# Side-chain chemistry of a minibinder at a thioesterase β-strand

An exposed β-strand offers a binder backbone hydrogen bonds, but any partner must also accommodate the side chains around them. In the Tol-pal system-associated acyl-CoA thioesterase from Alphaproteobacteria, the strand at this site ran from two arginines, past two acidic residues, to a tyrosine, placing opposite charges and nonpolar surface close together. All structures and outcomes described here were computational predictions, with none measured experimentally.

Target sequence: MTSPPHVFPVTVYYEDTDMGGIVYHANYLKYIERARSAWVRDMGIDQNVLRDTEGLIFAVRRVEADYLGPARLDDALTVETSTLALTGARLVMAQKVLRGADVIFTAQVTVACLTLAGRPVKLPARLRTAL

Starting 80-residue minibinder: GEVLKEITIEGFRVRIEKDEVNDDFAEASLFFYDKDGRLVRVVELMYLPSEIGGDSFTDEQIISKMVEEAVKTARELAAQ

Predicted starting complex, target first:
């Protein structure tokens, strides 16, 4: 049985909306970034420690995002995050933003691990174990 | 970011923007608009120097890579 997706709540604030009263497209990318950060933290991975002790950072190499429907001030949204694919070098995450039962935004996000000099390396074993 | 180019592919208007560029990487984005002007897809990419063929990132190199991706993605969108 596969693990359920990670769930991250988001409330739409006024600052997130444009003149038409809907969430400006760039803010969905910020919502899903916060969800990914929370997911990594919930796995027990401290990204500051990873950087400071191993000289490694996670970098987003690709985001493909589909805009399916609007959201408005005070909407209670949920970001769901799950693993779509995992190799030694890449993690592909599937992320959805839901308003109730409606999926209003989806993304596929590809993450790699880099040294501080920007050189790609294998994903840390503890990330692979936690997924 | 800085708009580098706009092109039409498979009926989609595609805007190419340069985001953060430094010695270690170049970030760029594609915005796909349908015929009604609605934003339907965004692709964001981060390129390493080895992937662009040099030690520095020129706008021409970034445009070349992003157009290649835009064609692939537009064909995928058109097939939906």
């Amino acid at each position: 049985m596969t693990s359920p997706p990670h769930v991250f709540p988001v409330t739409v604030y006024y600052e997130d909306t444009d003149m038409g009263g809907i969430v400006y497209h760039a803010n969905y990318l910020k919502y899903i970034e916060r969800a990914r950060s929370a997911w990594v933290r919930d796995m027990g991975i401290d990204q500051n420690v990873l950087r400071d002790t191993e000289g490694l950072i996670f970098a987003v190499r690709r985001v493909e995002a589909d805009y399916l429907g609007p959201a408005r001030l005070d909407d209670a949204l949920t970001v769901e995050t799950s693993t779509l694919a995992l190799t030694g070098a890449r993690l592909v995450m599937a992320q959805k933003v839901l308003r109730g039962a409606d999926v209003i935004f989806t993304a596929q996000v590809t993450v790699a691990c880099l040294t501080l000099a920007g050189r790609p390396v294998k994903l840390p074993a503890r990330l692979r174990t936690a997924l | 970011g800085e708009v580098l180019k706009e092109i039409t592919i498979e009926g989609f208007r595609v805007r190419i923007e340069k985001d953060e560029v430094n010695d270690d990487f170049a970030e760029a984005s594609l915005f796909f608009y349908d015929k009604d002007g609605r934003l339907v897809r965004v692709v964001e990419l981060m390129y390493l120097p080895s992937e662009i063929g040099g030690d520095s990132f020129t706008d021409e190199q970034i445009i070349s890579k992003m157009v290649e991706e835009a064609v692939k993605t537009a064909r995928e969108l058109a097939a939906q």

In the starting model, binder residues Val40, Val42, Glu44 and Met46 of strand 4 formed backbone hydrogen bonds with target Tyr67, Ala65, Val63 and Arg61, respectively. Each variant was compared with its parent, the best design at that point.

## 1. p.Val40Ala and p.Leu48Val

Two binder side chains were shortened: Val40, whose backbone paired with target Tyr67, and loop residue Leu48, which rested against target Arg61 and Pro120. The variant was expected to reduce affinity greatly and was discarded. No reliable binding geometry emerged. Weaker strand propensity or lost loop packing could have contributed, but the two effects were not separated.

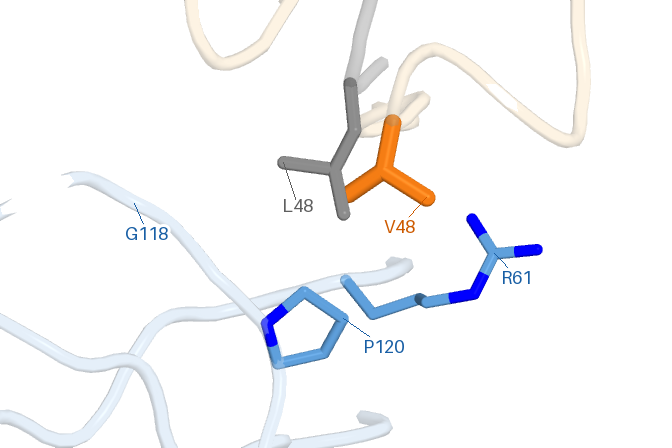
Binder mutation p.Leu48Val, with the old side chain in gray, the new one in orange and target Arg61, Gly118 and Pro120 in blue. The close-ups each come from a single predicted structure, whose polar contacts are dashed; the text follows the consensus of the predictions, so the two can differ.

## 2. p.Arg41Leu

Binder Arg41, on strand 4, formed a salt bridge with target Asp66 before its replacement by leucine. A large reduction in affinity was predicted, and the parent was retained. The variant could not be placed with confidence. Leucine has no charge to offer a carboxylate, making loss of the ion pair a plausible cause.

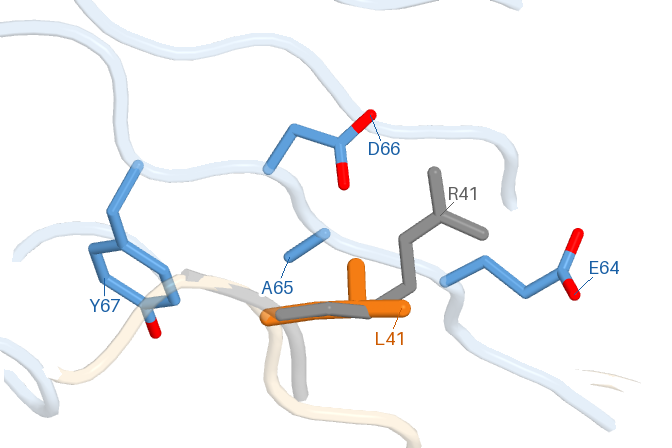
Mutation p.Arg41Leu, overlaid on the parent's pose, with target Glu64, Ala65, Asp66 and Tyr67.

## 3. p.Lys65Ala

Alanine replaced binder Lys65, a helix 1 residue with no persistent target contact. This mutation was expected to enhance affinity and was carried forward. The new alanine also made no lasting contact, while binder Val43 ceased to pack against target Glu64. The contacts did not explain the gain, although alanine's preference for helices may have helped the fold.

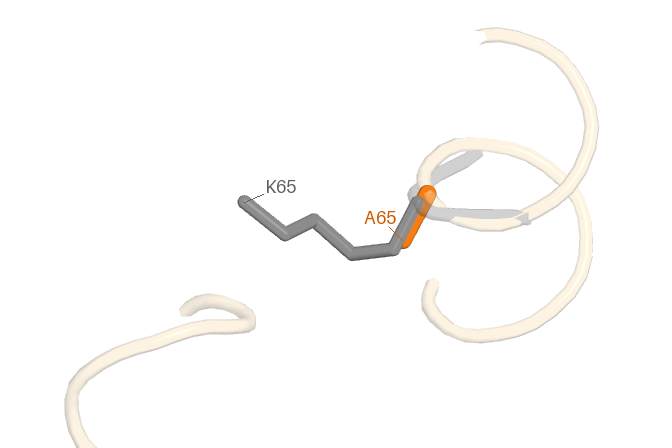
Binder mutation p.Lys65Ala, with no target residue near enough to be drawn.

## 4. p.Phe31Leu

On binder strand 3, Phe31 lay against target His25 and was changed to leucine. Enhanced affinity was predicted, and the variant became the parent. Leu31 only grazed His25, so the gain came with less direct contact. The smaller side chain may have let the neighboring strand settle more comfortably against the target.

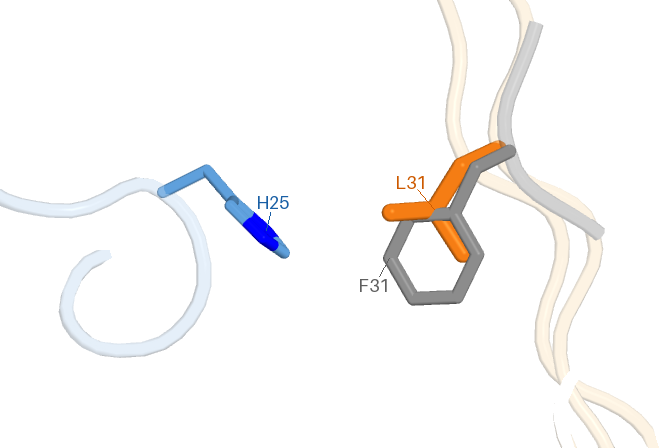
Mutation p.Phe31Leu beside target His25.

## 5. p.Arg41Asn

In the current parent, binder Arg41 lay against target Glu64 and Asp66 and formed salt bridges with both. Substituting asparagine was expected to reduce affinity sharply, so the parent stood. Asn41 hydrogen-bonded to target Asp66 and to the backbone of target Ala65. These bonds from a short, neutral amide apparently could not replace a cation reaching both carboxylates.

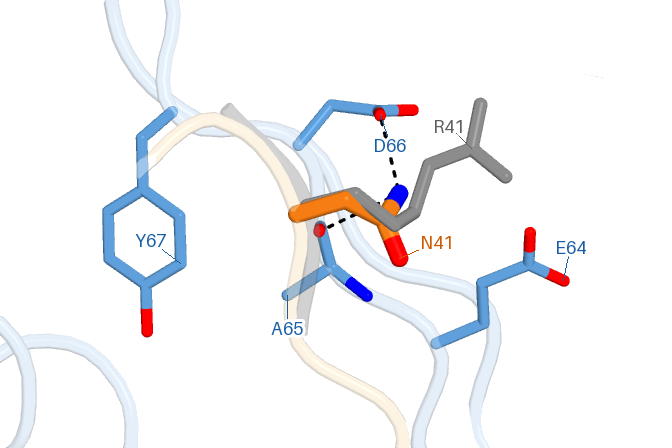
Mutation p.Arg41Asn with target Glu64, Ala65, Asp66 and Tyr67.

## 6. p.Leu48Phe

Phenylalanine was introduced at binder Leu48, the loop residue touching target Arg61 and Pro120. Predicted affinity fell steeply, and the mutation was dropped. Phe48 still met Arg61 but packed against target Leu114 in place of Pro120. The flat ring probably fitted the surface formed by the arginine and proline less well than leucine did.

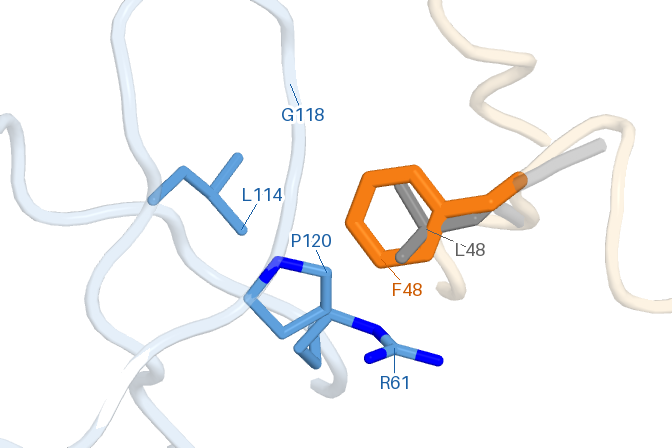
Mutation p.Leu48Phe among target Arg61, Leu114, Gly118 and Pro120.

## 7. p.Val43Phe

Binder Val43, on strand 4, made only marginal contact with target Arg62, Val63 and Glu64. Its enlargement to phenylalanine was expected to cause a large loss of affinity and was not kept. The modelled complex was too uncertain to assign contacts. A bulky ring may have crowded the paired strands, since light contact need not imply spare room.

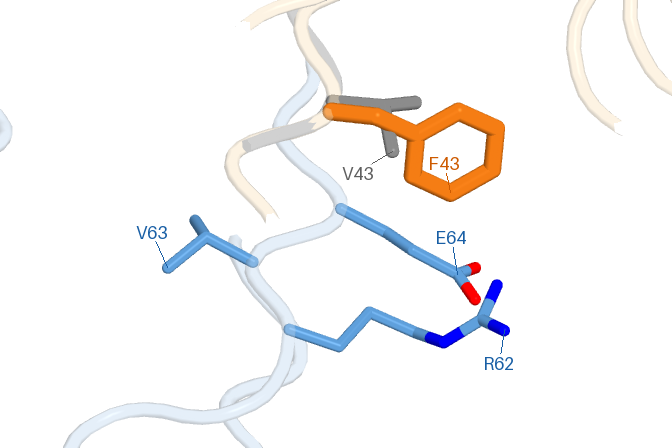
Mutation p.Val43Phe alongside target Arg62, Val63 and Glu64.

## 8. p.Glu44Trp

Tryptophan replaced binder Glu44, whose backbone was hydrogen-bonded to that of target Val63. The prediction was for greatly reduced affinity, leaving the parent in place. No dependable arrangement of the two chains was obtained. The rigid indole may have been difficult to accommodate in the middle of the strand pairing.

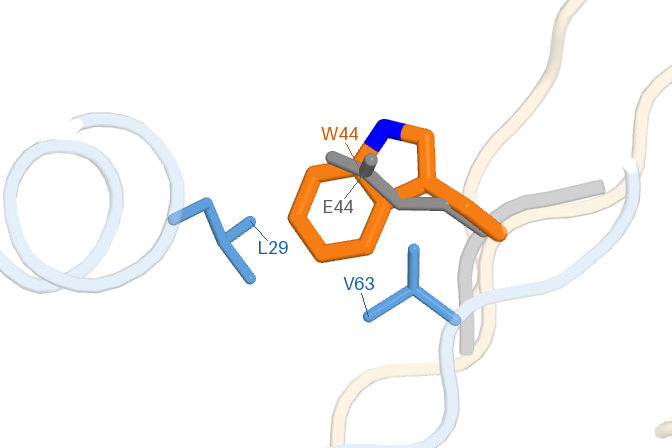
Mutation p.Glu44Trp, superimposed on the parent's pose, with target Leu29 and Val63.

## 9. p.Leu48Phe and p.Glu51Ala

Both mutations lay in the binder loop, where Leu48 contacted target Arg61 and Pro120 and Glu51 formed a salt bridge with the same arginine. Together they were expected to reduce affinity severely, and neither was retained. The binder's position became uncertain. Because p.Leu48Phe had been very unfavorable alone, the cost of removing the salt bridge could not be judged.

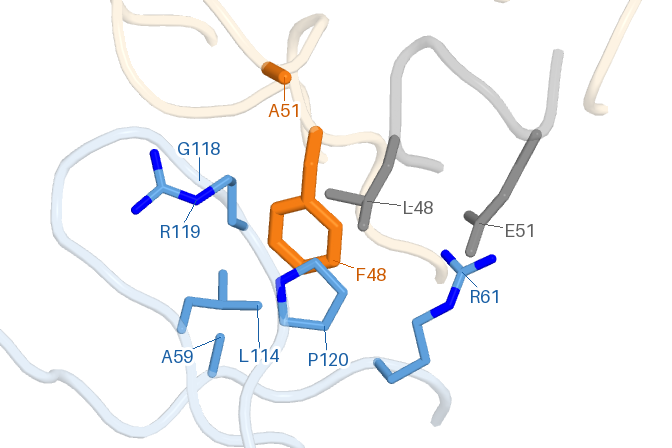
Mutations p.Leu48Phe and p.Glu51Ala with target Ala59, Arg61, Leu114, Gly118, Arg119 and Pro120.

## 10. p.Arg41Asn and p.Glu44Trp

This variant altered binder Arg41, which bridged target Glu64 and Asp66, and binder Glu44, the backbone partner of target Val63. Much lower affinity was again predicted, and the parent was unchanged. There was no trustworthy pose to inspect. Each mutation had been damaging separately, and nothing suggested that one compensated for the other.

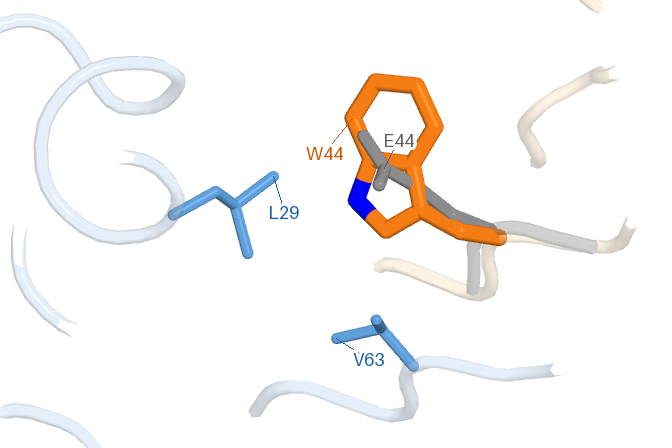
The p.Glu44Trp mutation of this variant, laid onto the parent's pose, with target Leu29 and Val63.

## 11. p.Glu44Arg and p.Gln61Lys

Basic residues replaced binder Glu44, paired through its backbone with target Val63, and binder Gln61, which sat on helix 1 without a stable target contact. The combination was expected to enhance affinity greatly, and both mutations entered the parent. Arg44 preserved the backbone bond, and Lys61 gained no regular partner, so no new contact explained the result. Making the acidic binder less negative may have improved electrostatics within its fold or toward the target, but neither mutation could be credited individually.

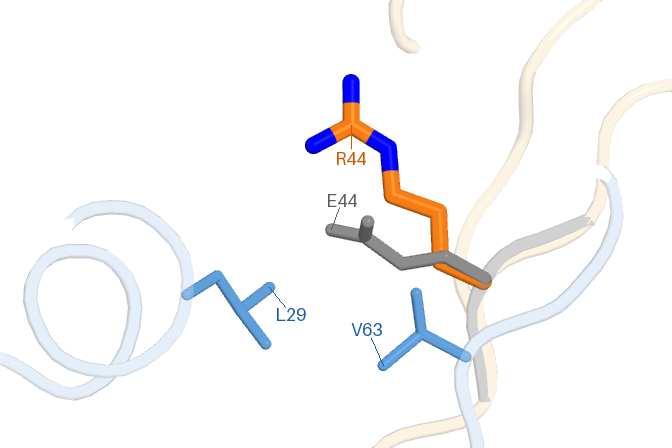
Mutation p.Glu44Arg near target Leu29 and Val63.

## 12. p.Leu48Trp

Binder Leu48, still seated against target Arg61 and Pro120, was changed to tryptophan. Affinity was expected to decline, and the variant was set aside. Trp48 kept both contacts and added target Leu114, showing that touching more residues was not necessarily an advantage. Its bulk may have strained the loop, while retention of Pro120 might explain a milder penalty than phenylalanine incurred in an earlier parent.

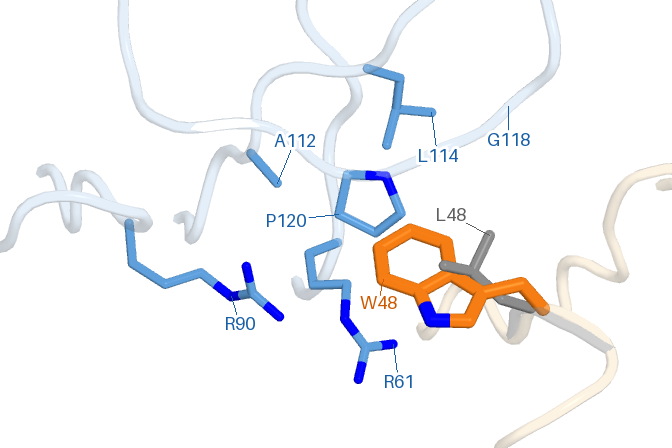
Mutation p.Leu48Trp among target Arg61, Arg90, Ala112, Leu114, Gly118 and Pro120.

## 13. p.Glu27His

Histidine replaced binder Glu27, a strand 3 residue that only brushed target Val60. Predicted affinity was essentially unchanged, and the mutation was not adopted. His27 touched Val60 just as lightly, suggesting that neither side chain contributed much at this peripheral position.

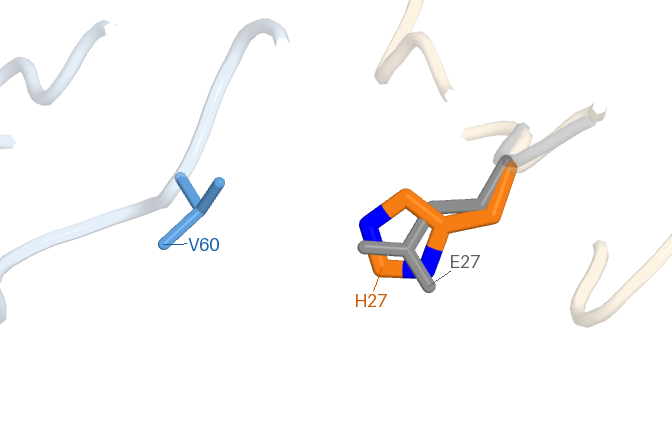
Mutation p.Glu27His next to target Val60.

## 14. p.Val42Ala

Binder Val42, on strand 4, paired with the backbone of target Ala65 and leaned against target Tyr67. Truncation to alanine was expected to leave affinity about the same, and the parent kept valine. Ala42 maintained both interactions. The backbone bond did not require a branched side chain, and a methyl group apparently sufficed beside the tyrosine.

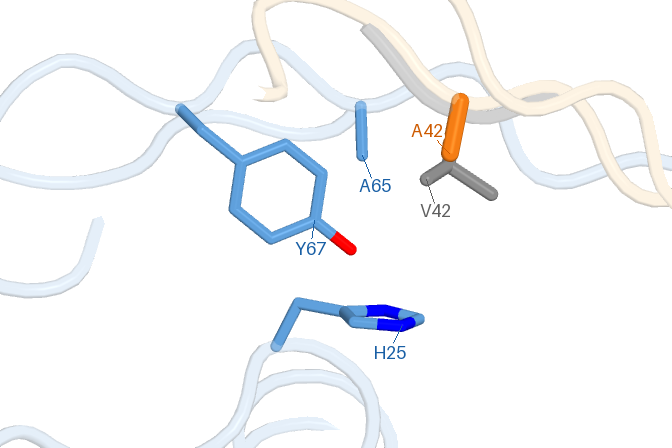
Mutation p.Val42Ala with target His25, Ala65 and Tyr67.

## 15. p.Arg41Lys

Lysine replaced binder Arg41, which formed salt bridges with target Glu64 and Asp66 and packed against the latter. Little change in affinity was predicted, so arginine remained. Lys41 preserved both salt bridges while its packing shifted to Glu64. Taken with the leucine and asparagine variants, this suggested that the position needed a positive charge on a long, flexible side chain.

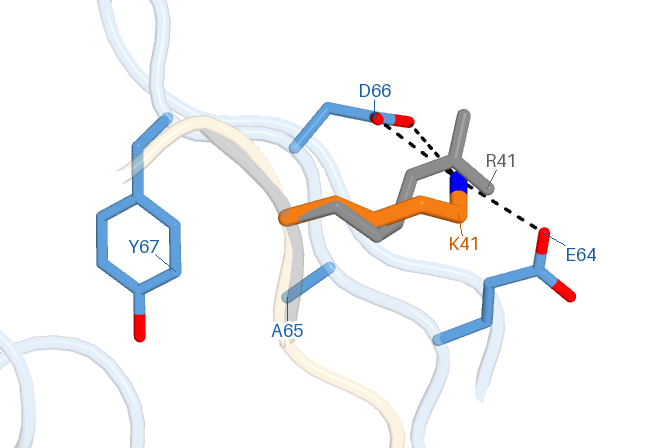
Mutation p.Arg41Lys with target Glu64, Ala65, Asp66 and Tyr67.

## 16. p.Leu31Gln and p.Leu48Ile

Two binder leucines were replaced: Leu31, in glancing contact with target His25, and Leu48, which met target Arg61 and Pro120. The pair was expected to reduce affinity and was not carried forward. Gln31 still skimmed His25, whereas Ile48 packed against Pro120 but no longer against Arg61. Branching nearer the backbone may have cost that contact, although a penalty from the polar glutamine could not be excluded.

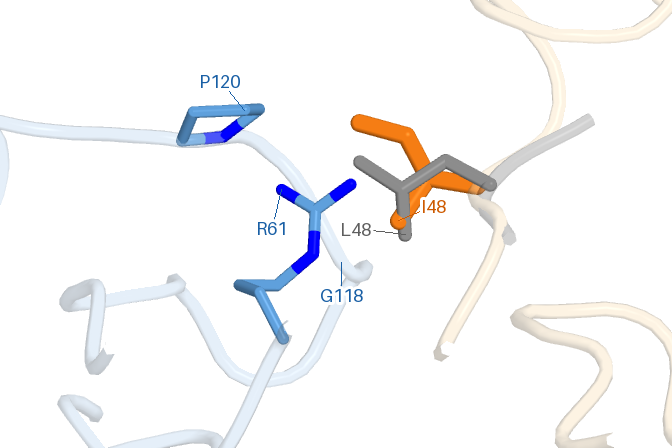
Mutation p.Leu48Ile with target Arg61, Gly118 and Pro120.

## The final design and what the predictions favored

The best design was variant 11, carrying p.Phe31Leu, p.Glu44Arg, p.Gln61Lys and p.Lys65Ala. Its interface was modelled with confidence, and its predicted affinity was far above that of the starting design.

Final sequence: GEVLKEITIEGFRVRIEKDEVNDDFAEASLLFYDKDGRLVRVVRLMYLPSEIGGDSFTDEKIISAMVEEAVKTARELAAQ

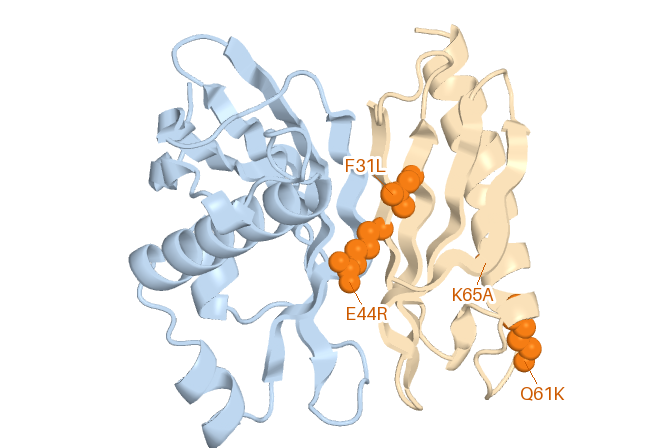
The final complex, with the target in pale blue, the binder in pale orange and side chains that differ from the start as orange spheres.

The predictions favored a binder strand whose positions 40, 42, 44 and 46 paired with the target backbone from Tyr67 to Arg61. Nonpolar binder residues flanked this pairing, with Leu39 against target His25 and Tyr67, Leu45 against target Arg62, and Met46 against target Ala59 and Arg61. Binder Glu51 and Glu69 formed salt bridges with target Arg61 and Arg62, respectively. None of these five binder side chains was varied alone, so their roles rested on the modelled contacts.

The clearest preferences in the binder were for arginine or lysine at position 41, facing target Glu64 and Asp66, and for leucine at position 48, against target Arg61 and Pro120. Position 42 accepted valine or alanine, and position 27 glutamate or histidine. Gains came from binder Leu31, Ala65 and the Arg44–Lys61 combination, although none of these residues added a direct target contact. The predictions argued against neutral replacements at position 41 and against bulky aromatic side chains at positions 43, 44 and 48.